The target is HslO, an Hsp33 family molecular chaperone from Lactobacillales, and the sequence used here may be just one domain of it. The site combines a helical surface, partly hydrophobic and partly acidic, with a neighbouring strand and loop. The binder is a nanobody (VHH).

Target sequence: ILEKMPVQFKCDCSKEKFATALIAVGIDELNAMIDEDQGAEAVCQFCNNKYHYSEEELIELRDEAIRNTKQK

Starting nanobody: DVQLQASGGGSVQAGGSLRLSCVASQNLPDFINMGWYRQVPGSQRERVALIDDLMMNYAGSVEGRFTISRDNAKNSIYLQMNNLKPEDSAVYYCRAESDRYYWGQGTQVTVSS

Backbone model:
């Protein structure tokens, strides 16, 4: 009989999932993050892990958001 | 139709705290995201904090001082505002996104130096 149990809660969050969520935030908010903060942090609401996005990464996400608008 | 009711605004001295609440007329997971925005007269509304099923995001100017949260059982989101500064004075709006943006009525926050 094992008394050992996992003591860590494992969240399946990832930088890629939060990148998709940031794109959905929209162009105006992404531009604000780029211009004002030169970066952004996504904080997982379950485990509070923080994922940092550089200015360059935000520019790529903003451009993806723009492409999504033009395809509509 | 979606309705959002914001409350909790008021006047405090600098360094003080306030907690805003926003109650939605439908289940929160039905929204793509919710959040708090603020507006000073003569300026555009600016994002303060966003929350969805996965993450929270904060404007740099409030990071470390403000905390957004949600309680799905009460159909509510909250904004805990600590270490308030005069530049935080604004009308605060709750927003929800689904098929379009839905806005609550503003609640005034005034921080005296």
């Amino acid at each position: 009989i094992l008394e050992k149990m996992p003591v860590q809660f494992k969240c399946d969050c990832s930088k890629e999932k939060f990148a998709t969520a940031l794109i959905a935030v929209g162009i105006d908010e992404l531009n604000a993050m780029i211009d004002e903060d030169q970066g952004a942090e996504a904080v997982c609401q379950f485990c509070n892990n923080k994922y940092h996005y550089s200015e360059e990464e935000l520019i790529e996400l903003r451009d993806e958001a723009i492409r999504n608008t033009k395809q509509k | 139709d979606v309705q959002l009711q914001a409350s909790g605004g008021g006047s405090v001295q600098a360094g003080g705290s306030l907690r805003l609440s926003c109650v939605a007329s439908q289940n929160l997971p039905d929204f793509i995201n919710m959040g708090w925005y603020r507006q000073v007269p003569g300026s555009q509304r600016e994002r303060v904090a966003l929350i969805d099923d996965l993450m929270m995001n904060y404007a740099g100017s409030v990071e470390g001082r403000f905390t957004i949260s949600r309680d799905n059982a009460k159909n509510s989101i909250y904004l805990q505002m600590n270490n308030l500064k005069p530049e935080d004075s604004a009308v605060y709006y709750c927003r929800a996104e689904s098929d379009r943006y839905y806005w609550g009525q503003g609640t005034q926050v005034t921080v005296s130096s």

All structures and binding effects described here are computed, so however plausible they look, they are predictions and not measurements. Residues are numbered sequentially along each chain, not by an antibody scheme. Each variant is built on the running best and compared with it.

## Variant 1: D53I+R95K

In the binder's CDR2, Asp53 hydrogen-bonds through its backbone to target Gln45, while Arg95 in CDR3 only grazes target Glu29. With isoleucine and lysine in their places, the variant ranks worse than the starting design.

No reliable complex emerges, so there are no new contacts to inspect. A branched isoleucine may suit this part of CDR2 poorly, but the shorter reach of lysine could also matter.

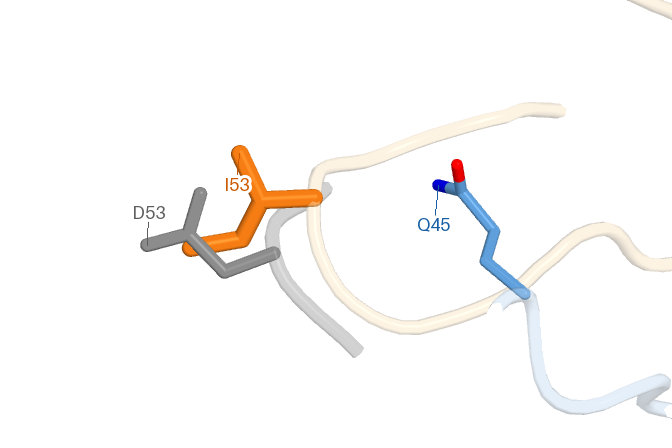
D53I beside target Gln45, with the old side chain in gray, the new one in orange and the target in blue. The close-ups each come from a single predicted structure, whose polar contacts are dashed; some don't hold up in repeat predictions, and the text doesn't count them.

## Variant 2: N33D+Y101N

Binder Asn33, in CDR1, brushes target Ala24, and binder Tyr101, in CDR3, brushes target Val25. Replacing them with aspartate and asparagine is predicted to weaken binding greatly.

The nanobody can no longer be placed with confidence. One possible cause is the new negative charge, which would sit near hydrophobic side chains on an already acidic target. Losing the tyrosine ring may add to the cost.

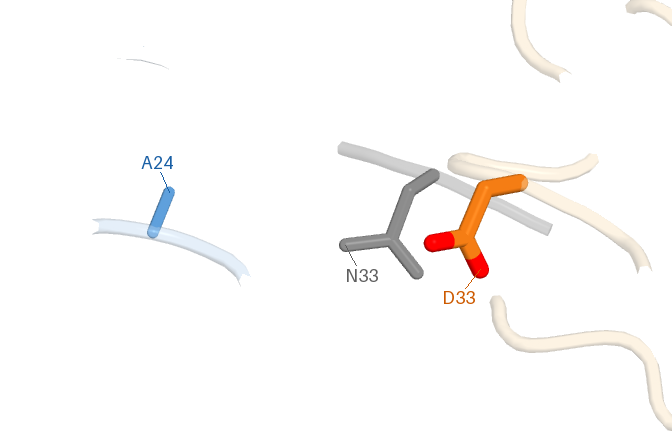
N33D with target Ala24.

## Variant 3: L50K+L54M

These substitutions replace leucines in CDR2. Binder Leu50 rests against target Val25, and binder Leu54 lies against target Phe18 while its backbone bonds to that of target Gln45. The variant underperforms in silico.

Its bound arrangement is uncertain. Lysine is the more obvious suspect, since burying a charge against valine is costly, although the more flexible methionine cannot be cleared.

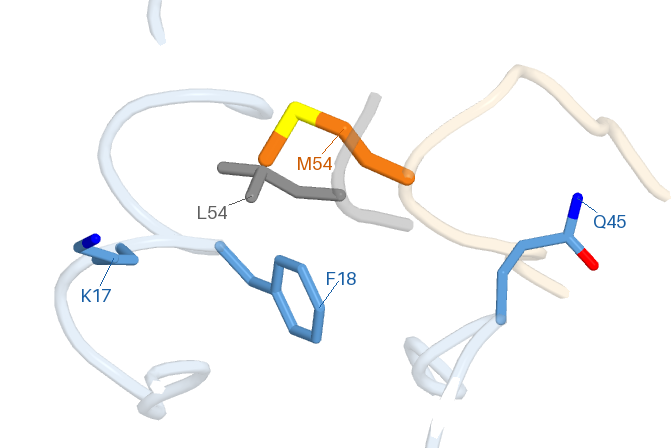
L54M with target Lys17, Phe18 and Gln45.

## Variant 4: P29D+L54G

The binder's Pro29, in CDR1, has no lasting contact with the target and becomes aspartate. Its Leu54, which meets target Phe18 and the Gln45 backbone, becomes glycine. Predicted affinity falls sharply.

The model settles on no dependable binding mode. Glycine leaves no side chain to cover the phenylalanine, and both substitutions could loosen their loops.

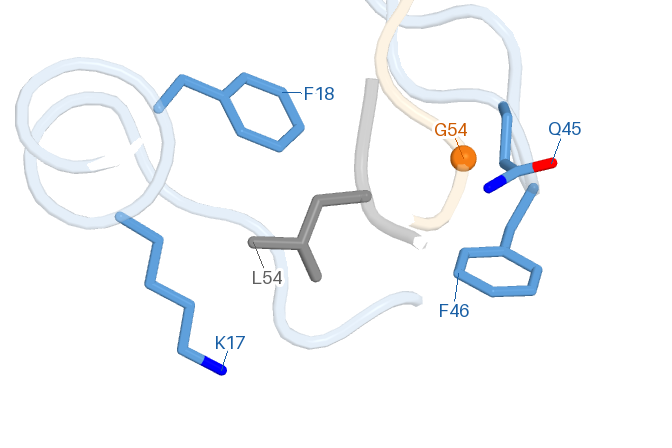
L54G, laid onto the earlier design's pose, with target Lys17, Phe18, Gln45 and Phe46.

## Variant 5: N57Y+Y101W

Asn57, in the binder's CDR2, hydrogen-bonds to the backbone of target Glu41, and binder Tyr101 lightly touches target Val25. Both give way to larger aromatic residues. By the model, this variant is less likely to bind, and the starting design remains the running best.

There is no trustworthy complex to examine. Tyrosine probably cannot reproduce the bond made by the short asparagine amide, though the tryptophan may also contribute.

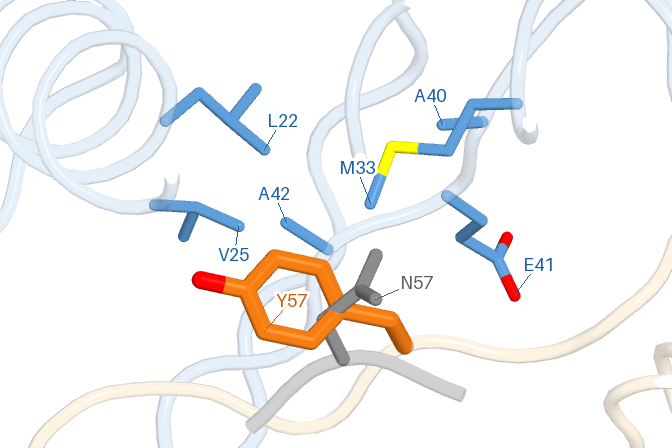
N57Y with target Leu22, Val25, Met33, Ala40, Glu41 and Ala42.

## Variant 6: L54A+M56L

Binder Leu54 touches target Phe18 and bonds to the Gln45 backbone. Binder Met56 pairs backbone to backbone with target Val43 and lies against Val43 and Gln45. With alanine and leucine at these positions, the variant ranks better and becomes the running best.

Ala54 keeps the backbone bond and now nestles against target Phe46 as well as Phe18. Leu56 preserves the contacts of methionine, although binder Asp52 loses a backbone bond to target Gln45. A small methyl group may let CDR2 settle closer to the aromatic rings, and leucine has less flexibility to give up on binding than methionine. Either could explain the gain.

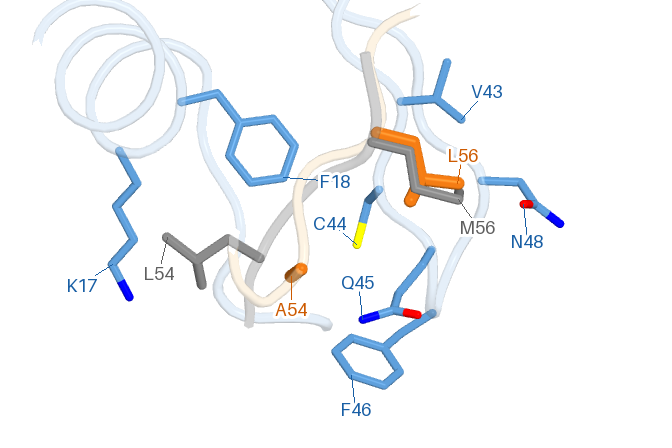
L54A+M56L with target Lys17, Phe18, Val43, Cys44, Gln45, Phe46 and Asn48.

## Variant 7: N33F+D53G

In the running best, binder Asn33 skims target Ala24 and Val25, and binder Asp53 holds target Gln45 through its backbone. Changing them to phenylalanine and glycine is predicted to strengthen binding, and both substitutions are carried forward.

Phe33 now presses against target Val25, while Gly53 retains the backbone bond. Elsewhere, the binder's framework residue Arg47 gains a salt bridge with target Glu36. The ring plausibly covers the hydrophobic patch better than an amide does, and removing an aspartate may ease repulsion from the acidic target.

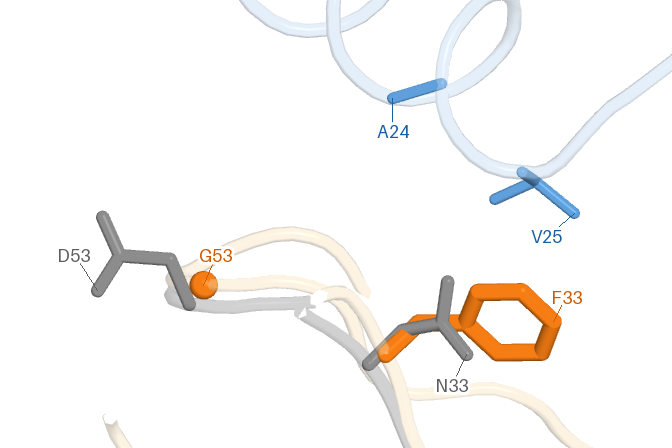
N33F+D53G with target Ala24 and Val25.

## Variant 8: L56E+N57P

Binder Leu56 pairs with the backbone of target Val43 and touches Val43 and Gln45, while its neighbour Asn57 bonds to the backbone of target Glu41. With glutamate and proline here, the variant ranks far worse.

No convincing complex is predicted. Proline lacks both the side-chain amide and a backbone NH, and it often distorts strands, so it may disrupt this pairing. Glutamate also brings negative charge toward an acidic surface.

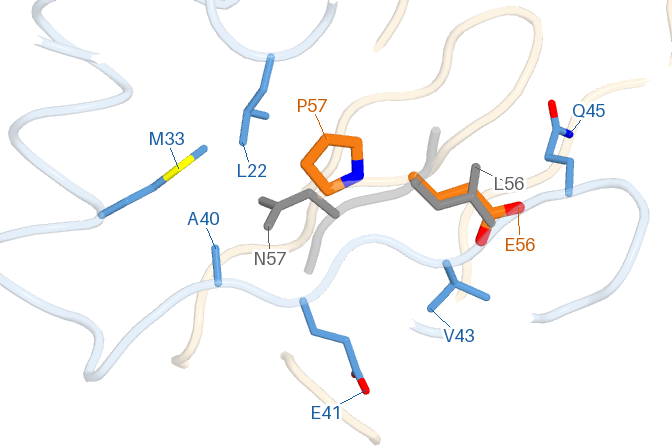
L56E+N57P with target Leu22, Met33, Ala40, Glu41, Val43 and Gln45.

## Variant 9: L50Q+Y58R

Glutamine replaces binder Leu50, which sits against target Val25, and arginine replaces binder Tyr58, a CDR2 residue at the fringe of target Asp37 and Glu41. The model finds this variant much less likely to bind.

Its position on the target is unresolved. Arginine might seem a natural partner for the nearby acids, but any such benefit is apparently outweighed, perhaps by putting a polar amide where leucine made a hydrophobic contact.

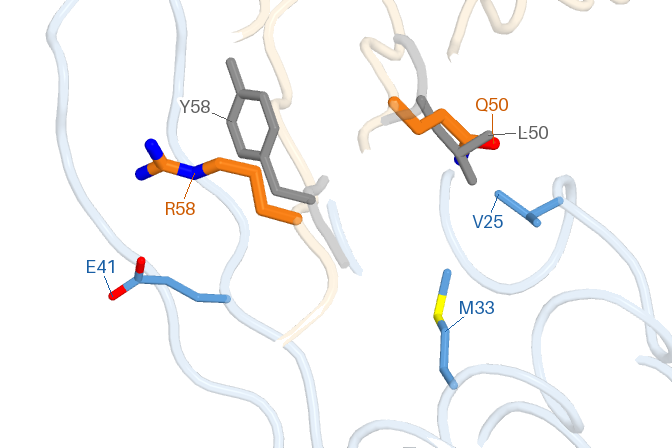
L50Q+Y58R with target Val25, Met33 and Glu41.

## Variant 10: L50G+G53Q

Here binder Leu50 loses the side chain that meets target Val25, and binder Gly53, whose backbone bonds to target Gln45, acquires one. Predicted affinity falls steeply.

Without a reliable structure, the cause can only be inferred. Glycine at position 50 would leave a hydrophobic gap, and glutamine at 53 may restrict a bend that glycine makes easily.

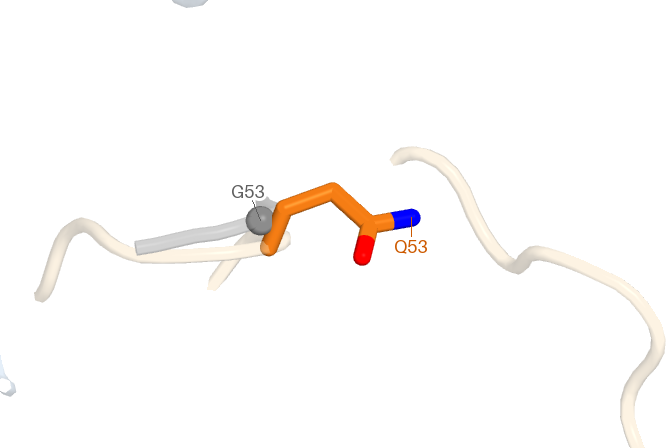
G53Q, with no target residue near enough to be drawn.

## Variant 11: F33W+I51V

The binder's Phe33, lying against target Val25, grows to tryptophan. Its Ile51, a CDR2 residue in faint contact with target Gln45, shrinks to valine. The pair underperforms the running best in silico.

Trp33 reaches target Ala21, Leu22 and Val25 and hydrogen-bonds to the Ala21 backbone, while Val51 makes no lasting contact. However, binder Asp52 and Met55 lose their packing against target Ala21, and binder Ala54 loses its packing against target Phe18. The larger ring may be crowding CDR2 out, or valine may support that loop less well. A residue can gain contacts while the interface as a whole suffers.

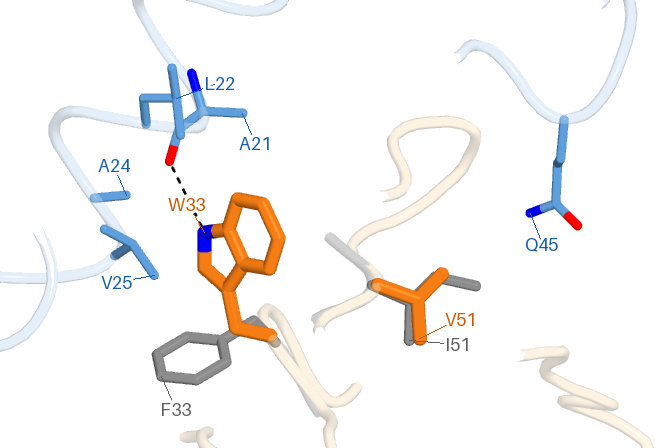
F33W+I51V with target Ala21, Leu22, Ala24, Val25 and Gln45.

## Variant 12: I51L+N57G

Binder Ile51, which just reaches target Gln45, becomes leucine, and binder Asn57, bonded to the backbone of target Glu41, becomes glycine. Together they are predicted to weaken binding severely.

The model cannot place this variant with any certainty. Glycine removes the hydrogen-bonding amide and loosens the backbone, making it the likelier cause, though leucine is not tested alone.

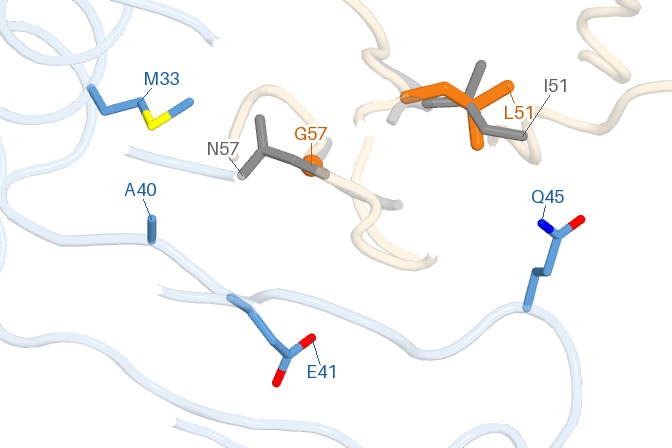
I51L+N57G, laid onto the earlier design's pose, with target Met33, Ala40, Glu41 and Gln45.

## Variant 13: D52A+E97R

Binder Asp52, in CDR2, lies against target Ala21, and binder Glu97, in CDR3, grazes target Val25. With alanine and arginine replacing these acids, the variant outperforms the running best in silico and takes its place.

Ala52 only brushes target Val25, but Arg97 hydrogen-bonds to that residue's backbone, and binder Phe33 gains contact with target Glu29. Charge offers a likely explanation: the binder sheds two negative groups and adds a positive one near a helix bearing target Asp28 and Glu29. The share due to each substitution is unknown.

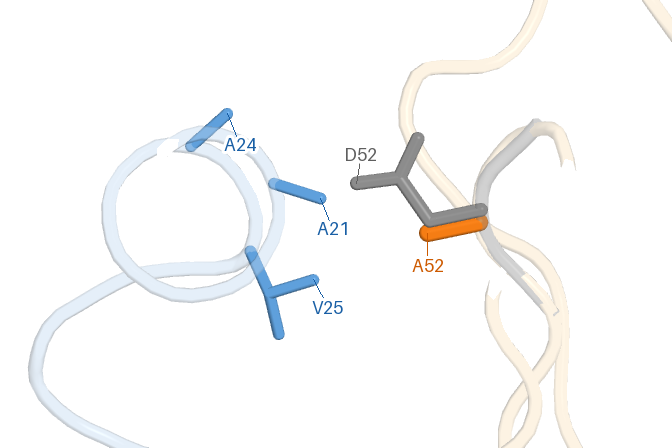
D52A with target Ala21, Ala24 and Val25.

## Variant 14: L50I+L56S

Binder Leu50, which now rests on target Glu29, becomes isoleucine. Binder Leu56, paired with the backbone of target Val43 and touching Val43 and Gln45, becomes serine. Predicted affinity is essentially unchanged, and the running best stays as it is.

Ile50 contacts target Val25. Ser56 keeps the backbone pairing and adds hydrogen bonds to target Gln45 and the Val43 backbone. Target Gln45 also gains packing from binder Ile51 and a backbone bond from binder Ile68, but loses its bond to binder Gly53. Isoleucine seems to preserve the hydrophobic character of position 50, while the new polar bonds may roughly repay the packing lost at 56.

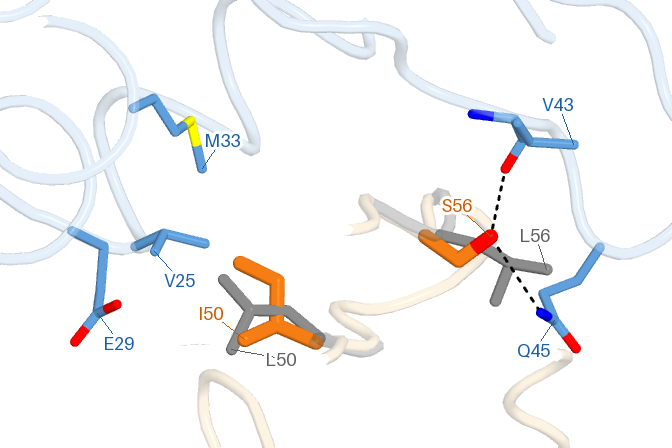
L50I+L56S with target Val25, Glu29, Met33, Val43 and Gln45.

## Variant 15: F33R+L56V

Arginine replaces binder Phe33, which covers target Val25 and Glu29, and valine replaces binder Leu56 alongside target Val43 and Gln45. This variant ranks worse.

Arg33 still meets target Val25 and bonds to the Ala24 backbone, and binder Arg97 gains a salt bridge with target Glu29. Val56 keeps only the backbone pairing, however, and binder Ile32 no longer packs against target Ala24. The lost packing may cost more than the added polar interactions return, suggesting that positive charge is not useful everywhere.

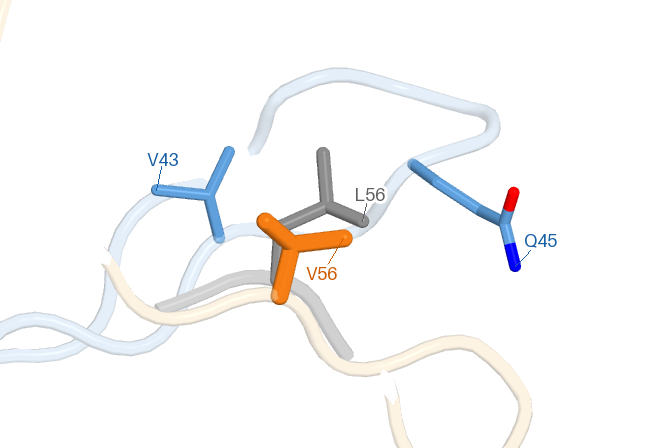
L56V with target Val43 and Gln45.

## Variant 16: Y58R+Y101K

Two binder tyrosines become basic residues: Tyr58, which skims target Asp37 and Glu41, and Tyr101, which now skims target Asp28 and Glu29. The result is less likely to bind, by the model.

Arg58 scarcely reaches target Asp37, Lys101 has no stable partner, and binder Ile32 loses its packing against target Ala24. Neither new charge forms a salt bridge. The contacts explain little here, though the rings may help to hold the binder's own surface in shape.

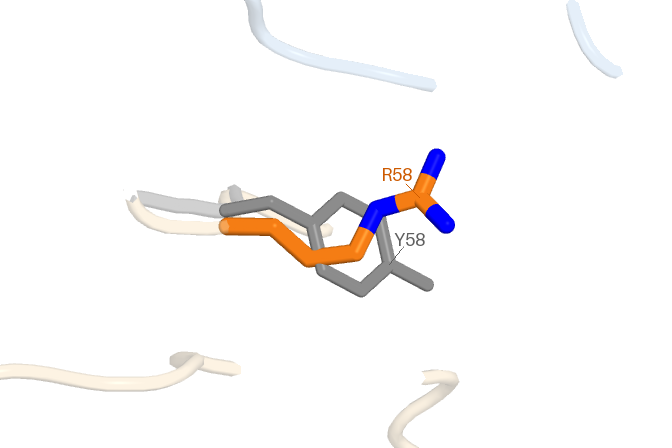
Y58R, with no target residue close enough to be shown.

## Variant 17: A54I+L56Y

Binder Ala54 sits against target Phe18 and Phe46, and binder Leu56 against target Val43 and Gln45, each also bonding to the target backbone. When they are enlarged to isoleucine and tyrosine, predicted affinity falls.

Both backbone bonds survive, and Ile54 still touches the phenylalanines, but Tyr56 loses the packing against target Val43. Target Gln45 gains a hydrogen bond from binder Arg70 and loses the one from binder Gly53. The extra bulk may shift CDR2 out of its close fit.

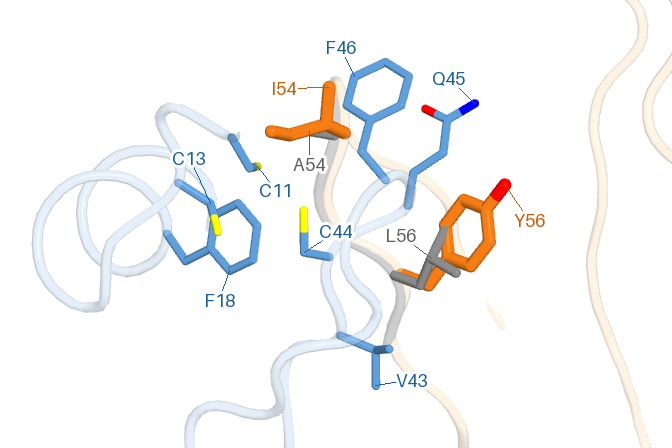
A54I+L56Y with target Cys11, Cys13, Phe18, Val43, Cys44, Gln45 and Phe46.

## The overall best design

Variant 13 is the overall best. It carries N33F+D52A+D53G+L54A+M56L+E97R, ranks far better than the starting design, and has a confidently predicted interface.

Final nanobody: DVQLQASGGGSVQAGGSLRLSCVASQNLPDFIFMGWYRQVPGSQRERVALIAGAMLNYAGSVEGRFTISRDNAKNSIYLQMNNLKPEDSAVYYCRARSDRYYWGQGTQVTVSS

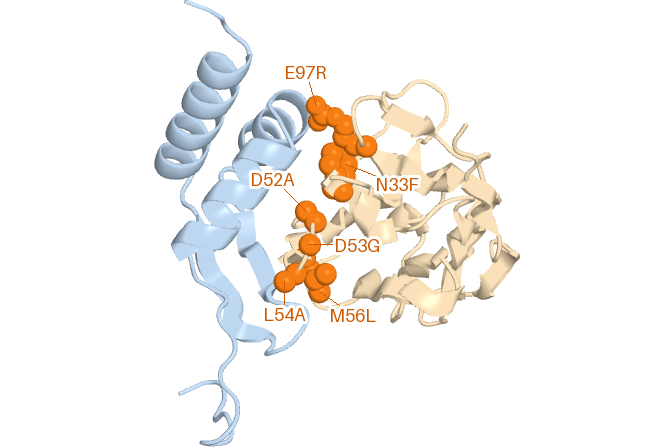
The whole final complex, with the target in pale blue, the binder in pale orange and the side chains that differ from the start as orange spheres.

## What this target wants from a binder

The predictions favor a CDR2 that runs along the target's strand and loop, with binder positions 53 and 54 making backbone bonds to target Gln45, and position 56 to target Val43. Glycine at 53 and alanine at 54 appear to suit this close approach, and position 56 accepts leucine or, alongside Ile50, serine. Binder Asn57 bonds to the backbone of target Glu41, and every variant replacing it ranks lower. Binder Met55, never varied, fills the hydrophobic patch formed by target Phe18, Ala21, Leu22 and Ala42.

Over the helical surface, the predictions favor phenylalanine at binder position 33 and leucine or isoleucine at 50, near target Val25 and Glu29, with binder Ile32 against target Ala24. They also favor fewer acidic residues on the binder, together with well-placed arginines. Binder Arg47 pairs with target Glu36 and Asp37, Arg95 joins binder Tyr37 in holding target Glu29, and Arg97 bonds to the backbone of target Val25.

Because substitutions come in pairs, preferences at single positions remain inferences. With that caution, the predictions argue against a polar residue or glycine at binder position 50, a charge or tryptophan at 33, glycine or bulk at 54, disturbing Asn57, and trading the peripheral tyrosines for positive charges that find no partner.